The target was the HMA domain-containing protein from Methyloceanibacter superfactus.

Target sequence: MLVEFSGLRDWQQIRSRLTQIAGLQALEVNSLSARGASVTFDFAGSLDRLQAALGQNGFALEDRNGMFVVRSQ

Starting minibinder sequence: SVATKEGGKYTLRLRDKDGGYVDLILAVDASLQDQMDFMVQLLENVPAFTDKDVDAYIEEAGPDPTAETLAKFVVRVVAENN

Predicted structure:
């Protein structure tokens, strides 16, 4: 999954909010770019529940040709 | 030297924004998240290190950056600004 951000200070706030989502665990950064990071995590639930949980926490989840992209709204 | 490696950590002695020095610590086995946090500390405390340097590091380090690659990069950036 790709998490888009506008810089590393933005990433710190995004990571903090992501780790507060109930059922989301083991968040790891696998690669870094200037405008985002590839991450993995465990989520206790369906994709629909993940999308709802992300939306409740101010994130949009987009499917780009089978690649999920998360960004702050 | 600006950087020392001892006891499983890099200690970087860097010029801060007040004209003094700050010591910043980076574990030798730092995760990518730890390395990202270290770069934020650099941006906040070390005026010689800027957002352009973050972009340059990401480009240079490639797919598998380590504590060592970051420490060496920072030393080079600081040396170039003297």
């Amino acid at each position: 999954m790709l998490v888009e951000f506008s810089g590393l200070r933005d990433w710190q706030q995004i990571r903090s909010r992501l780790t507060q989502i109930a059922g989301l665990q083991a968040l790891e950064v696998n690669s870094l770019s200037a405008r985002g990071a590839s991450v993995t995590f465990d989520f206790a639930g369906s994709l629909d529940r993940l999308q709802a949980a992300l939306g409740q926490n101010g994130f949009a989840l987009e499917d780009r040709n089978g690649m999920f992209v998360v960004r702050s709204q | 030297s600006v950087a020392t490696k001892e006891g499983g950590k890099y200690t970087l002695r860097l010029r801060d924004k007040d004209g003094g020095y700050v010591d910043l610590i980076l574990a030798v086995d730092a995760s990518l998240q730890d390395q990202m946090d270290f770069m934020v500390q650099l941006l906040e405390n070390v005026p010689a290190f800027t957002d352009k340097d973050v972009d340059a590091y990401i480009e240079e380090a490639g797919p598998d950056p380590t504590a060592e690659t970051l420490a060496k990069f920072v030393v080079r950036v600081v040396a170039e600004n003297n």

All complexes described here were modelled, so the structures and binding outcomes are predictions, not measurements.

The first candidate, L32Q/I58V, was a far poorer predicted binder than the starting design, which remained the template. Binder L32, in helix 1, had packed against target V29 and S31, while I58, in helix 2, had rested on target L32 and S33. The candidate could not be placed reliably on the target. A polar amide and a shorter branch may both have reduced nonpolar contact with this strand, but their effects could not be separated.

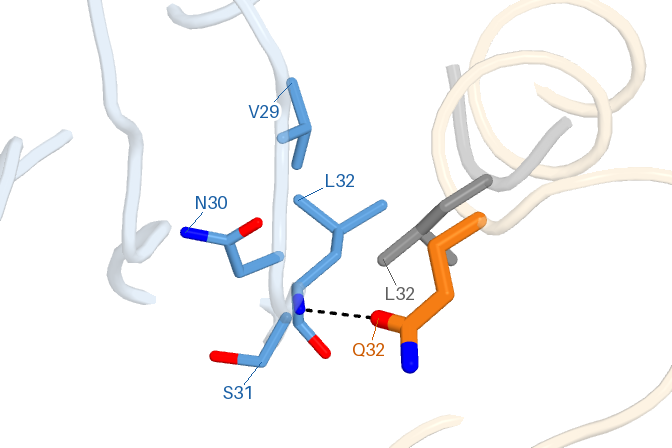
L32Q near target V29, N30, S31 and L32, with the old side chain in gray, the new one in orange and target residues in blue. Each close-up shows one of several predicted models, with close polar atoms joined by dashes; the description keeps to bonds found in a majority of the models.

D37E/V54P ranked lower than the template. Binder D37, in helix 1, had hydrogen-bonded to target Q12, and V54 had lain against target L8. No dependable binding geometry emerged. Proline lacks the backbone NH needed within a helix and may have distorted helix 2, while the longer glutamate may have been misaligned with Q12.

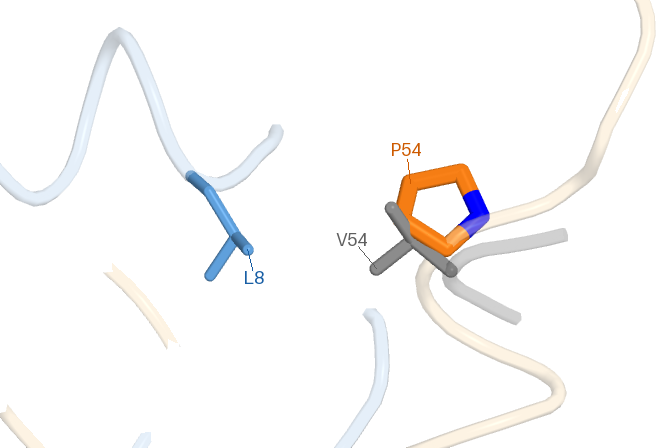
V54P beside target L8, with the variant superposed on the template's pose.

With Q33M/M36W, the modelled interaction got much weaker. In helix 1, binder Q33 had hydrogen-bonded to and packed against target W11 and R15, and M36 had nestled among target L8, W11, V29 and L32. The new arrangement was uncertain. Methionine cannot reproduce the amide's hydrogen bonds, and a rigid indole may have been too large for the hydrophobic patch.

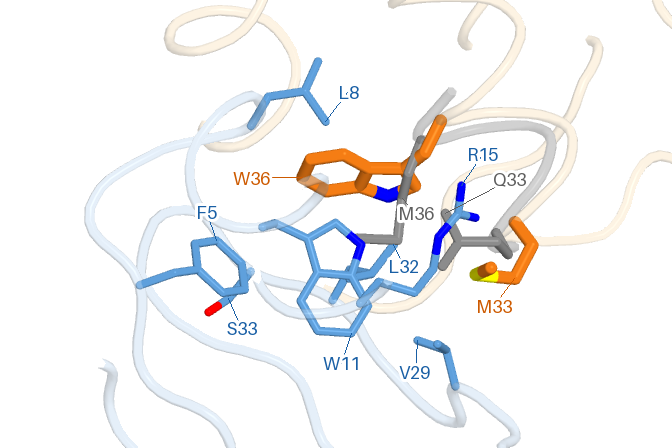
Q33M/M36W among target F5, L8, W11, R15, V29, L32 and S33.

M36A on its own was inferior by the score. Alanine only grazed target L8 and L32, leaving most of methionine's packing unreplaced. Binder L32 also lost target V29 and S31, and I58 lost target L32. New contacts from binder V40 to target R9 and from I58 to target A34 apparently did not make up for this.

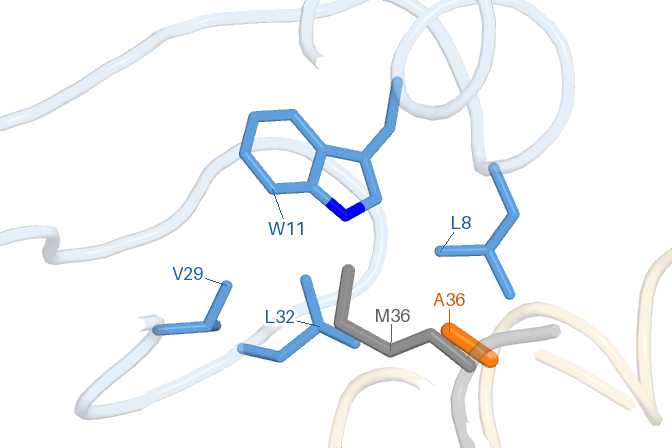
M36A facing target L8, W11, V29 and L32.

D37M/L43F was predicted to diminish binding. The first swap removed the binder carboxylate that had hydrogen-bonded to target Q12. The second put an aromatic ring farther along helix 1, where leucine had just brushed target R9. With no trustworthy placement of the binder, lost hydrogen bonding and added bulk were both possible causes.

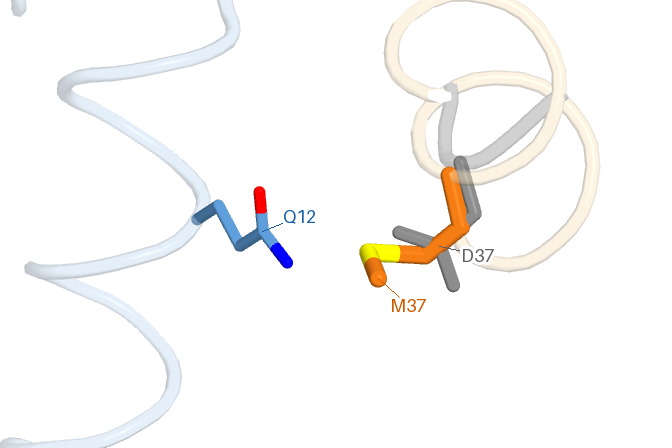
D37M next to target Q12.

M36A/K52E also ranked below the template, still the starting design. Binder position 52, in helix 2, made no lasting target contact as either lysine or glutamate. Otherwise the changes resembled those of M36A alone: alanine scarcely reached target L8 and L32, binder L32 left target V29, and I58 traded target L32 for A34. The charge reversal did not rescue the smaller side chain.

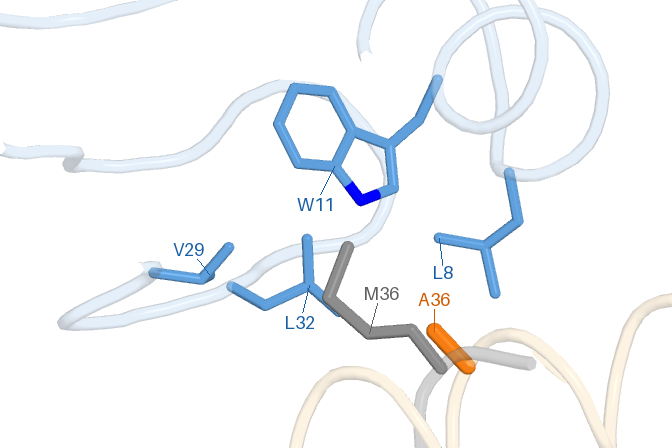
M36A, from the M36A/K52E candidate, with target L8, W11, V29 and L32.

The single swap L43K gave a poorer predicted binder. The binder's leucine had made only glancing contact with target R9, yet the lysine version had no well-defined position on the target. A positive charge there may have been repelled by R9, which formed a salt bridge with binder D51 in the template.

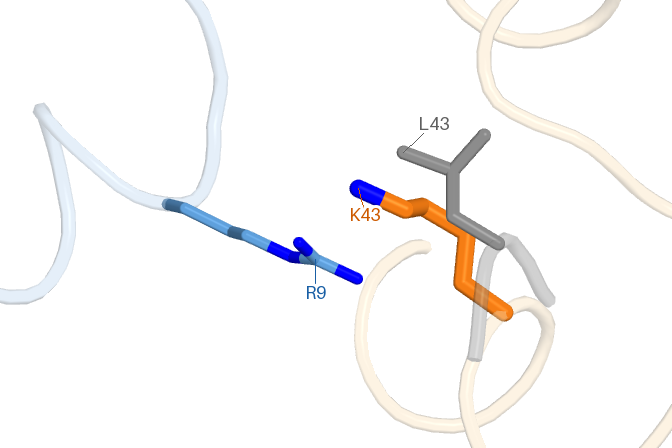
L43K beside target R9.

L12F/K52E was superior by the score and became the template. Neither binder position 12, in strand 2, nor position 52 touched the target consistently, before or after. Elsewhere, binder I58 gained packing on target L8 and P63 formed a backbone-to-backbone hydrogen bond with target L32, while Q33 lost its hydrogen bond to target W11. The effect was presumably indirect, perhaps through the binder's fold or overall charge, and could not be assigned to either swap.

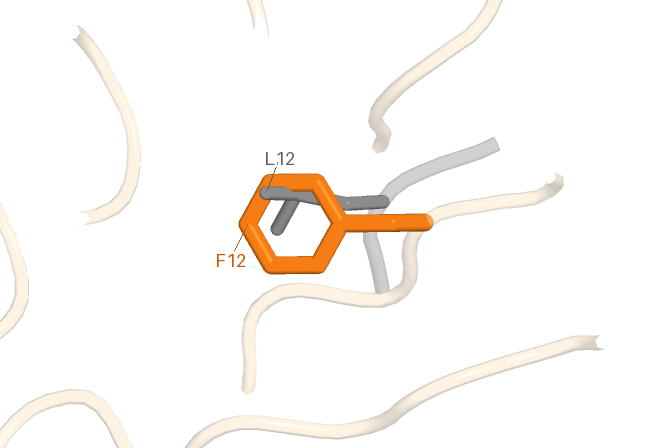
L12F, with no target residue near enough to be drawn.

I25P/M36A was predicted to boost binding, and both swaps joined L12F/K52E in the template. Binder position 25, in strand 3, stayed clear of the target, and A36 again only skimmed target L8 and L32. Binder Q33 regained its hydrogen bond to target W11, and V40 gained packing on target Q12. However, target R15 lost a hydrogen bond from Q33 and a salt bridge from D37, and binder L32 slipped off target V29. These contacts did not readily explain the gain. Since M36A had ranked lower twice before, its effect may have depended on I25P or on the updated template.

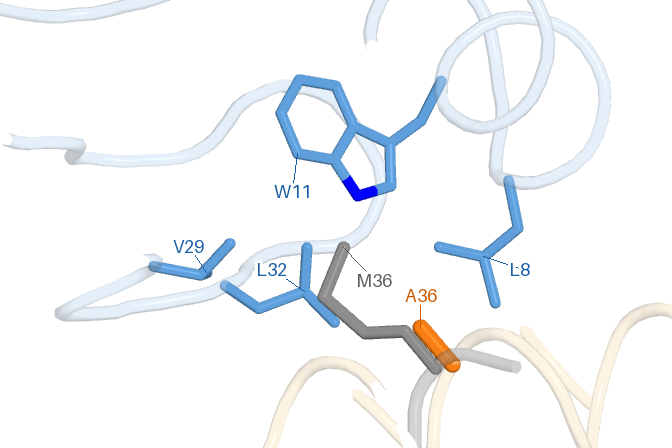
M36A, from the I25P/M36A candidate, with target L8, W11, V29 and L32.

D55W ranked far lower than this template. Binder D55, in helix 2, had packed against target A34 and formed a salt bridge with the neighboring loop residue R35. The tryptophan version could not be positioned with any certainty. Replacing a small acid with a large neutral ring removed the charge pairing and probably crowded the loop as well.

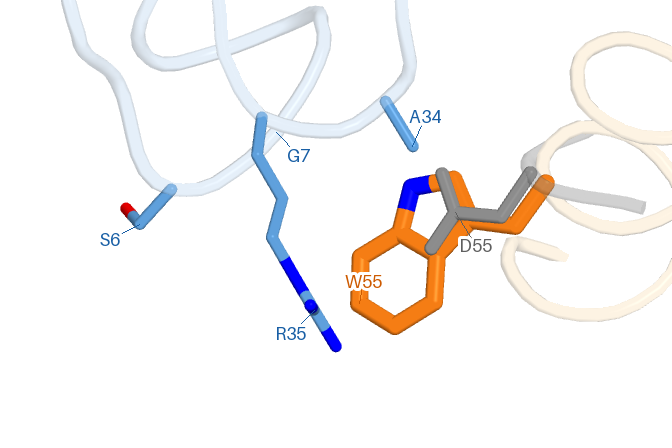
D55W near target S6, G7, A34 and R35.

Q33M/A36E was predicted to diminish binding sharply. Binder Q33 had hydrogen-bonded to target W11 and leaned on R15 and V29, while A36 had sat lightly over target L8 and L32. No convincing complex was obtained. Burying a carboxylate against those leucines would likely be costly, and methionine again removed the hydrogen-bonding amide. Both candidates containing Q33M fared very poorly, but both also changed position 36, so its own share was unknown.

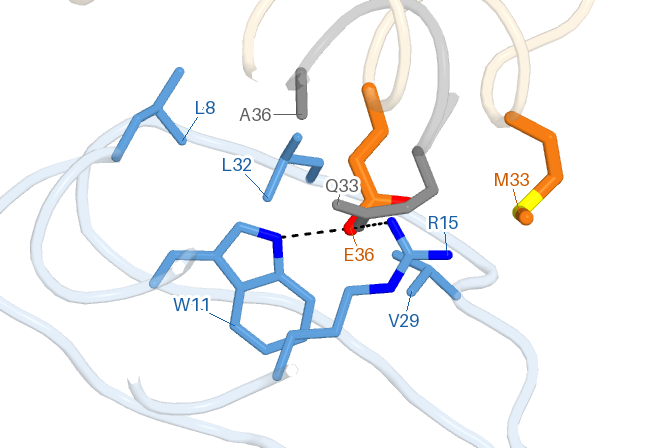
Q33M/A36E among target L8, W11, R15, V29 and L32.

V40L/L43Y was far inferior by the score. In the template, binder V40 fitted against target L8 and Q12, and L43 now packed on target R9. Both swaps enlarged helix 1 side chains facing the target's helix, and the binding mode became uncertain. Crowding was a plausible cause, consistent with the earlier lower rank of the candidate carrying phenylalanine at 43, although neither aromatic was tested alone.

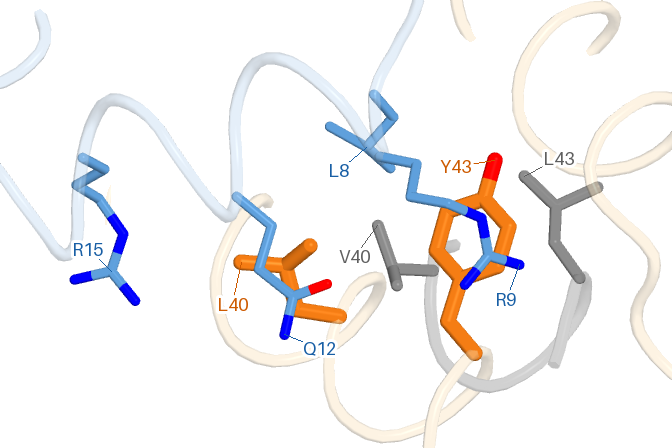
V40L/L43Y facing target L8, R9, Q12 and R15.

The modelled interaction got weaker with D37E/M39Q. Binder position 37 exchanged a faint contact with target Q12 for an equally faint one with R15. In the same helix, glutamine at 39 still packed on target L8, as methionine had, but binder V54 lost its contact there. A polar amide was probably a less suitable partner for that leucine, though D37E may also have contributed.

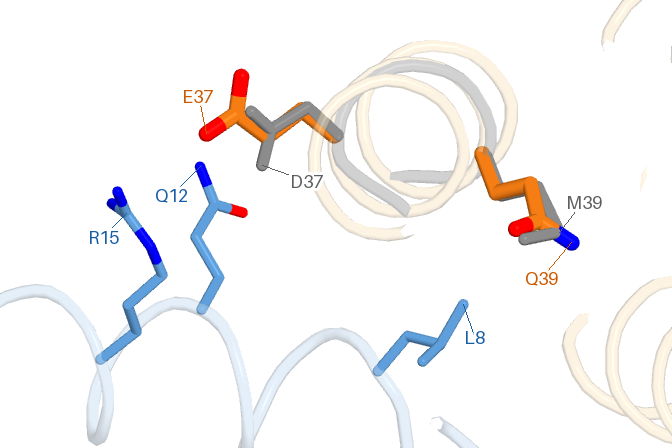
D37E/M39Q with target L8, Q12 and R15.

E44H/E59R made a much poorer predicted binder. Binder E44, in helix 1, had only brushed target Q12, and histidine kept no regular contact. In helix 2, E59 had packed on target A34 and hydrogen-bonded to its backbone, whereas arginine hardly reached it. Binder D55 also lost its packing on A34. The loosened hold on this loop offered the clearest explanation, and removing acids opposite an arginine-bearing surface may have added to the cost.

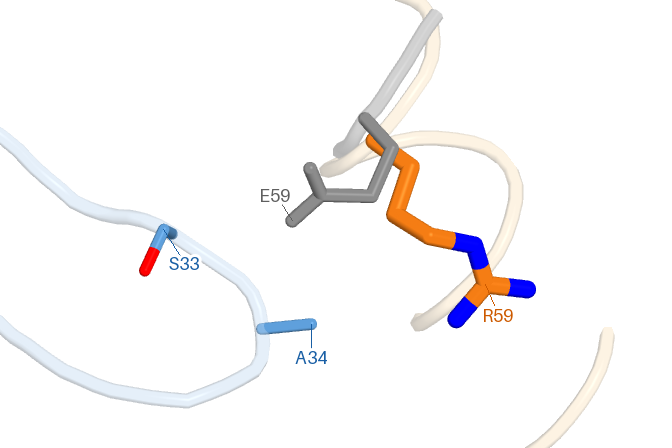
E59R beside target S33 and A34.

L32M ranked lower. Methionine at this binder position kept leucine's contact with target S31 and also reached target L32, so the contacts did not explain the decline. Leucine's branched, less flexible shape may have suited this site better than an unbranched chain, which would also fit the earlier candidate carrying glutamine here.

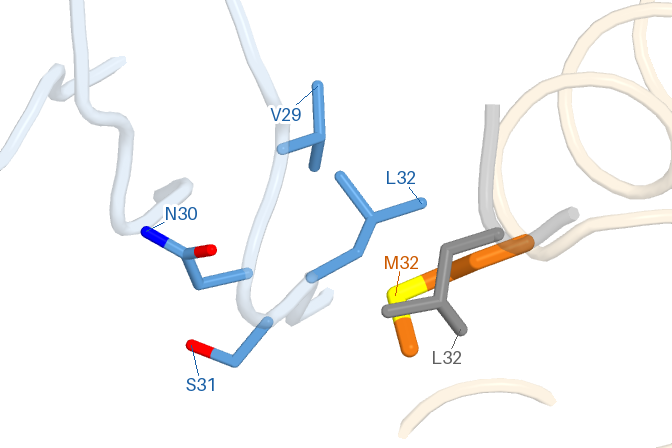
L32M along target V29, N30, S31 and L32.

P65L strengthened the modelled interaction and was carried forward. Proline in this binder loop had made no persistent target contact, whereas leucine packed against target L32. Binder L32 also recovered its contact with target V29, although V54 lost target L8. The benefit of this lone swap probably came from extra hydrophobic cover on the target's strand, perhaps helped by a freer loop backbone.

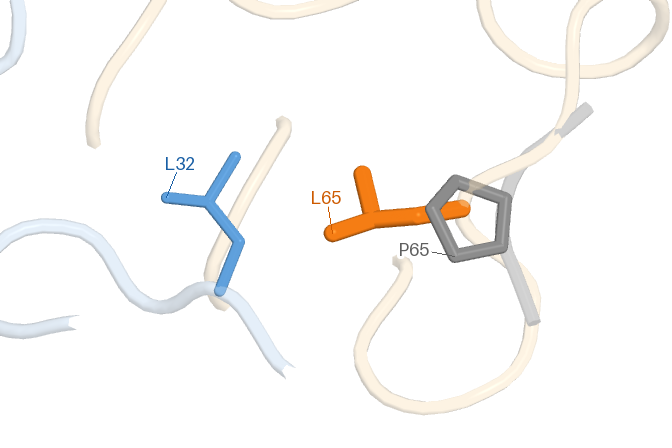
P65L next to target L32.

The best design overall was thus L12F/I25P/M36A/K52E/P65L. It ranked far higher than the starting design, and its interface was predicted with confidence.

Final sequence: SVATKEGGKYTFRLRDKDGGYVDLPLAVDASLQDQADFMVQLLENVPAFTDEDVDAYIEEAGPDLTAETLAKFVVRVVAENN

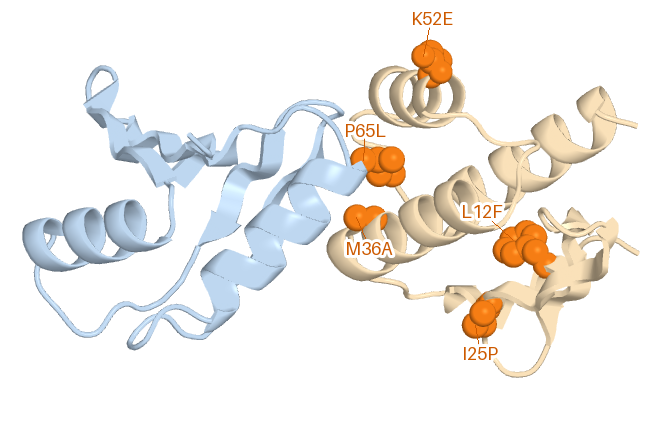
The whole final complex, with the target in pale blue, the binder in pale orange and the side chains that differ from the start as orange spheres.

The predictions favored a binder that covered the target's hydrophobic patch with moderately sized nonpolar side chains. Binder M39, V40 and I58 converged on target L8, binder L32 lay on target V29 and S31, and L65 covered target L32. Position 36 preferred methionine to alanine in the starting design, but accepted alanine once L12F, I25P and K52E were present.

Around that patch, the favored designs offered polar partners: the amide of binder Q33 for target W11, and acids at 51, 55 and 59 for target R9, R35 and the A34 backbone, respectively. D51 was never varied, so its role was inferred from contacts alone.

The predictions argued most directly against lysine at binder position 43, tryptophan at 55 and methionine at 32. Evidence from paired swaps also suggested avoiding extra bulk at 36, 40 and 43, polar or charged groups at 32, 36 and 39, proline at 54, and loss of the hydrogen-bonding side chains at 33 and 59.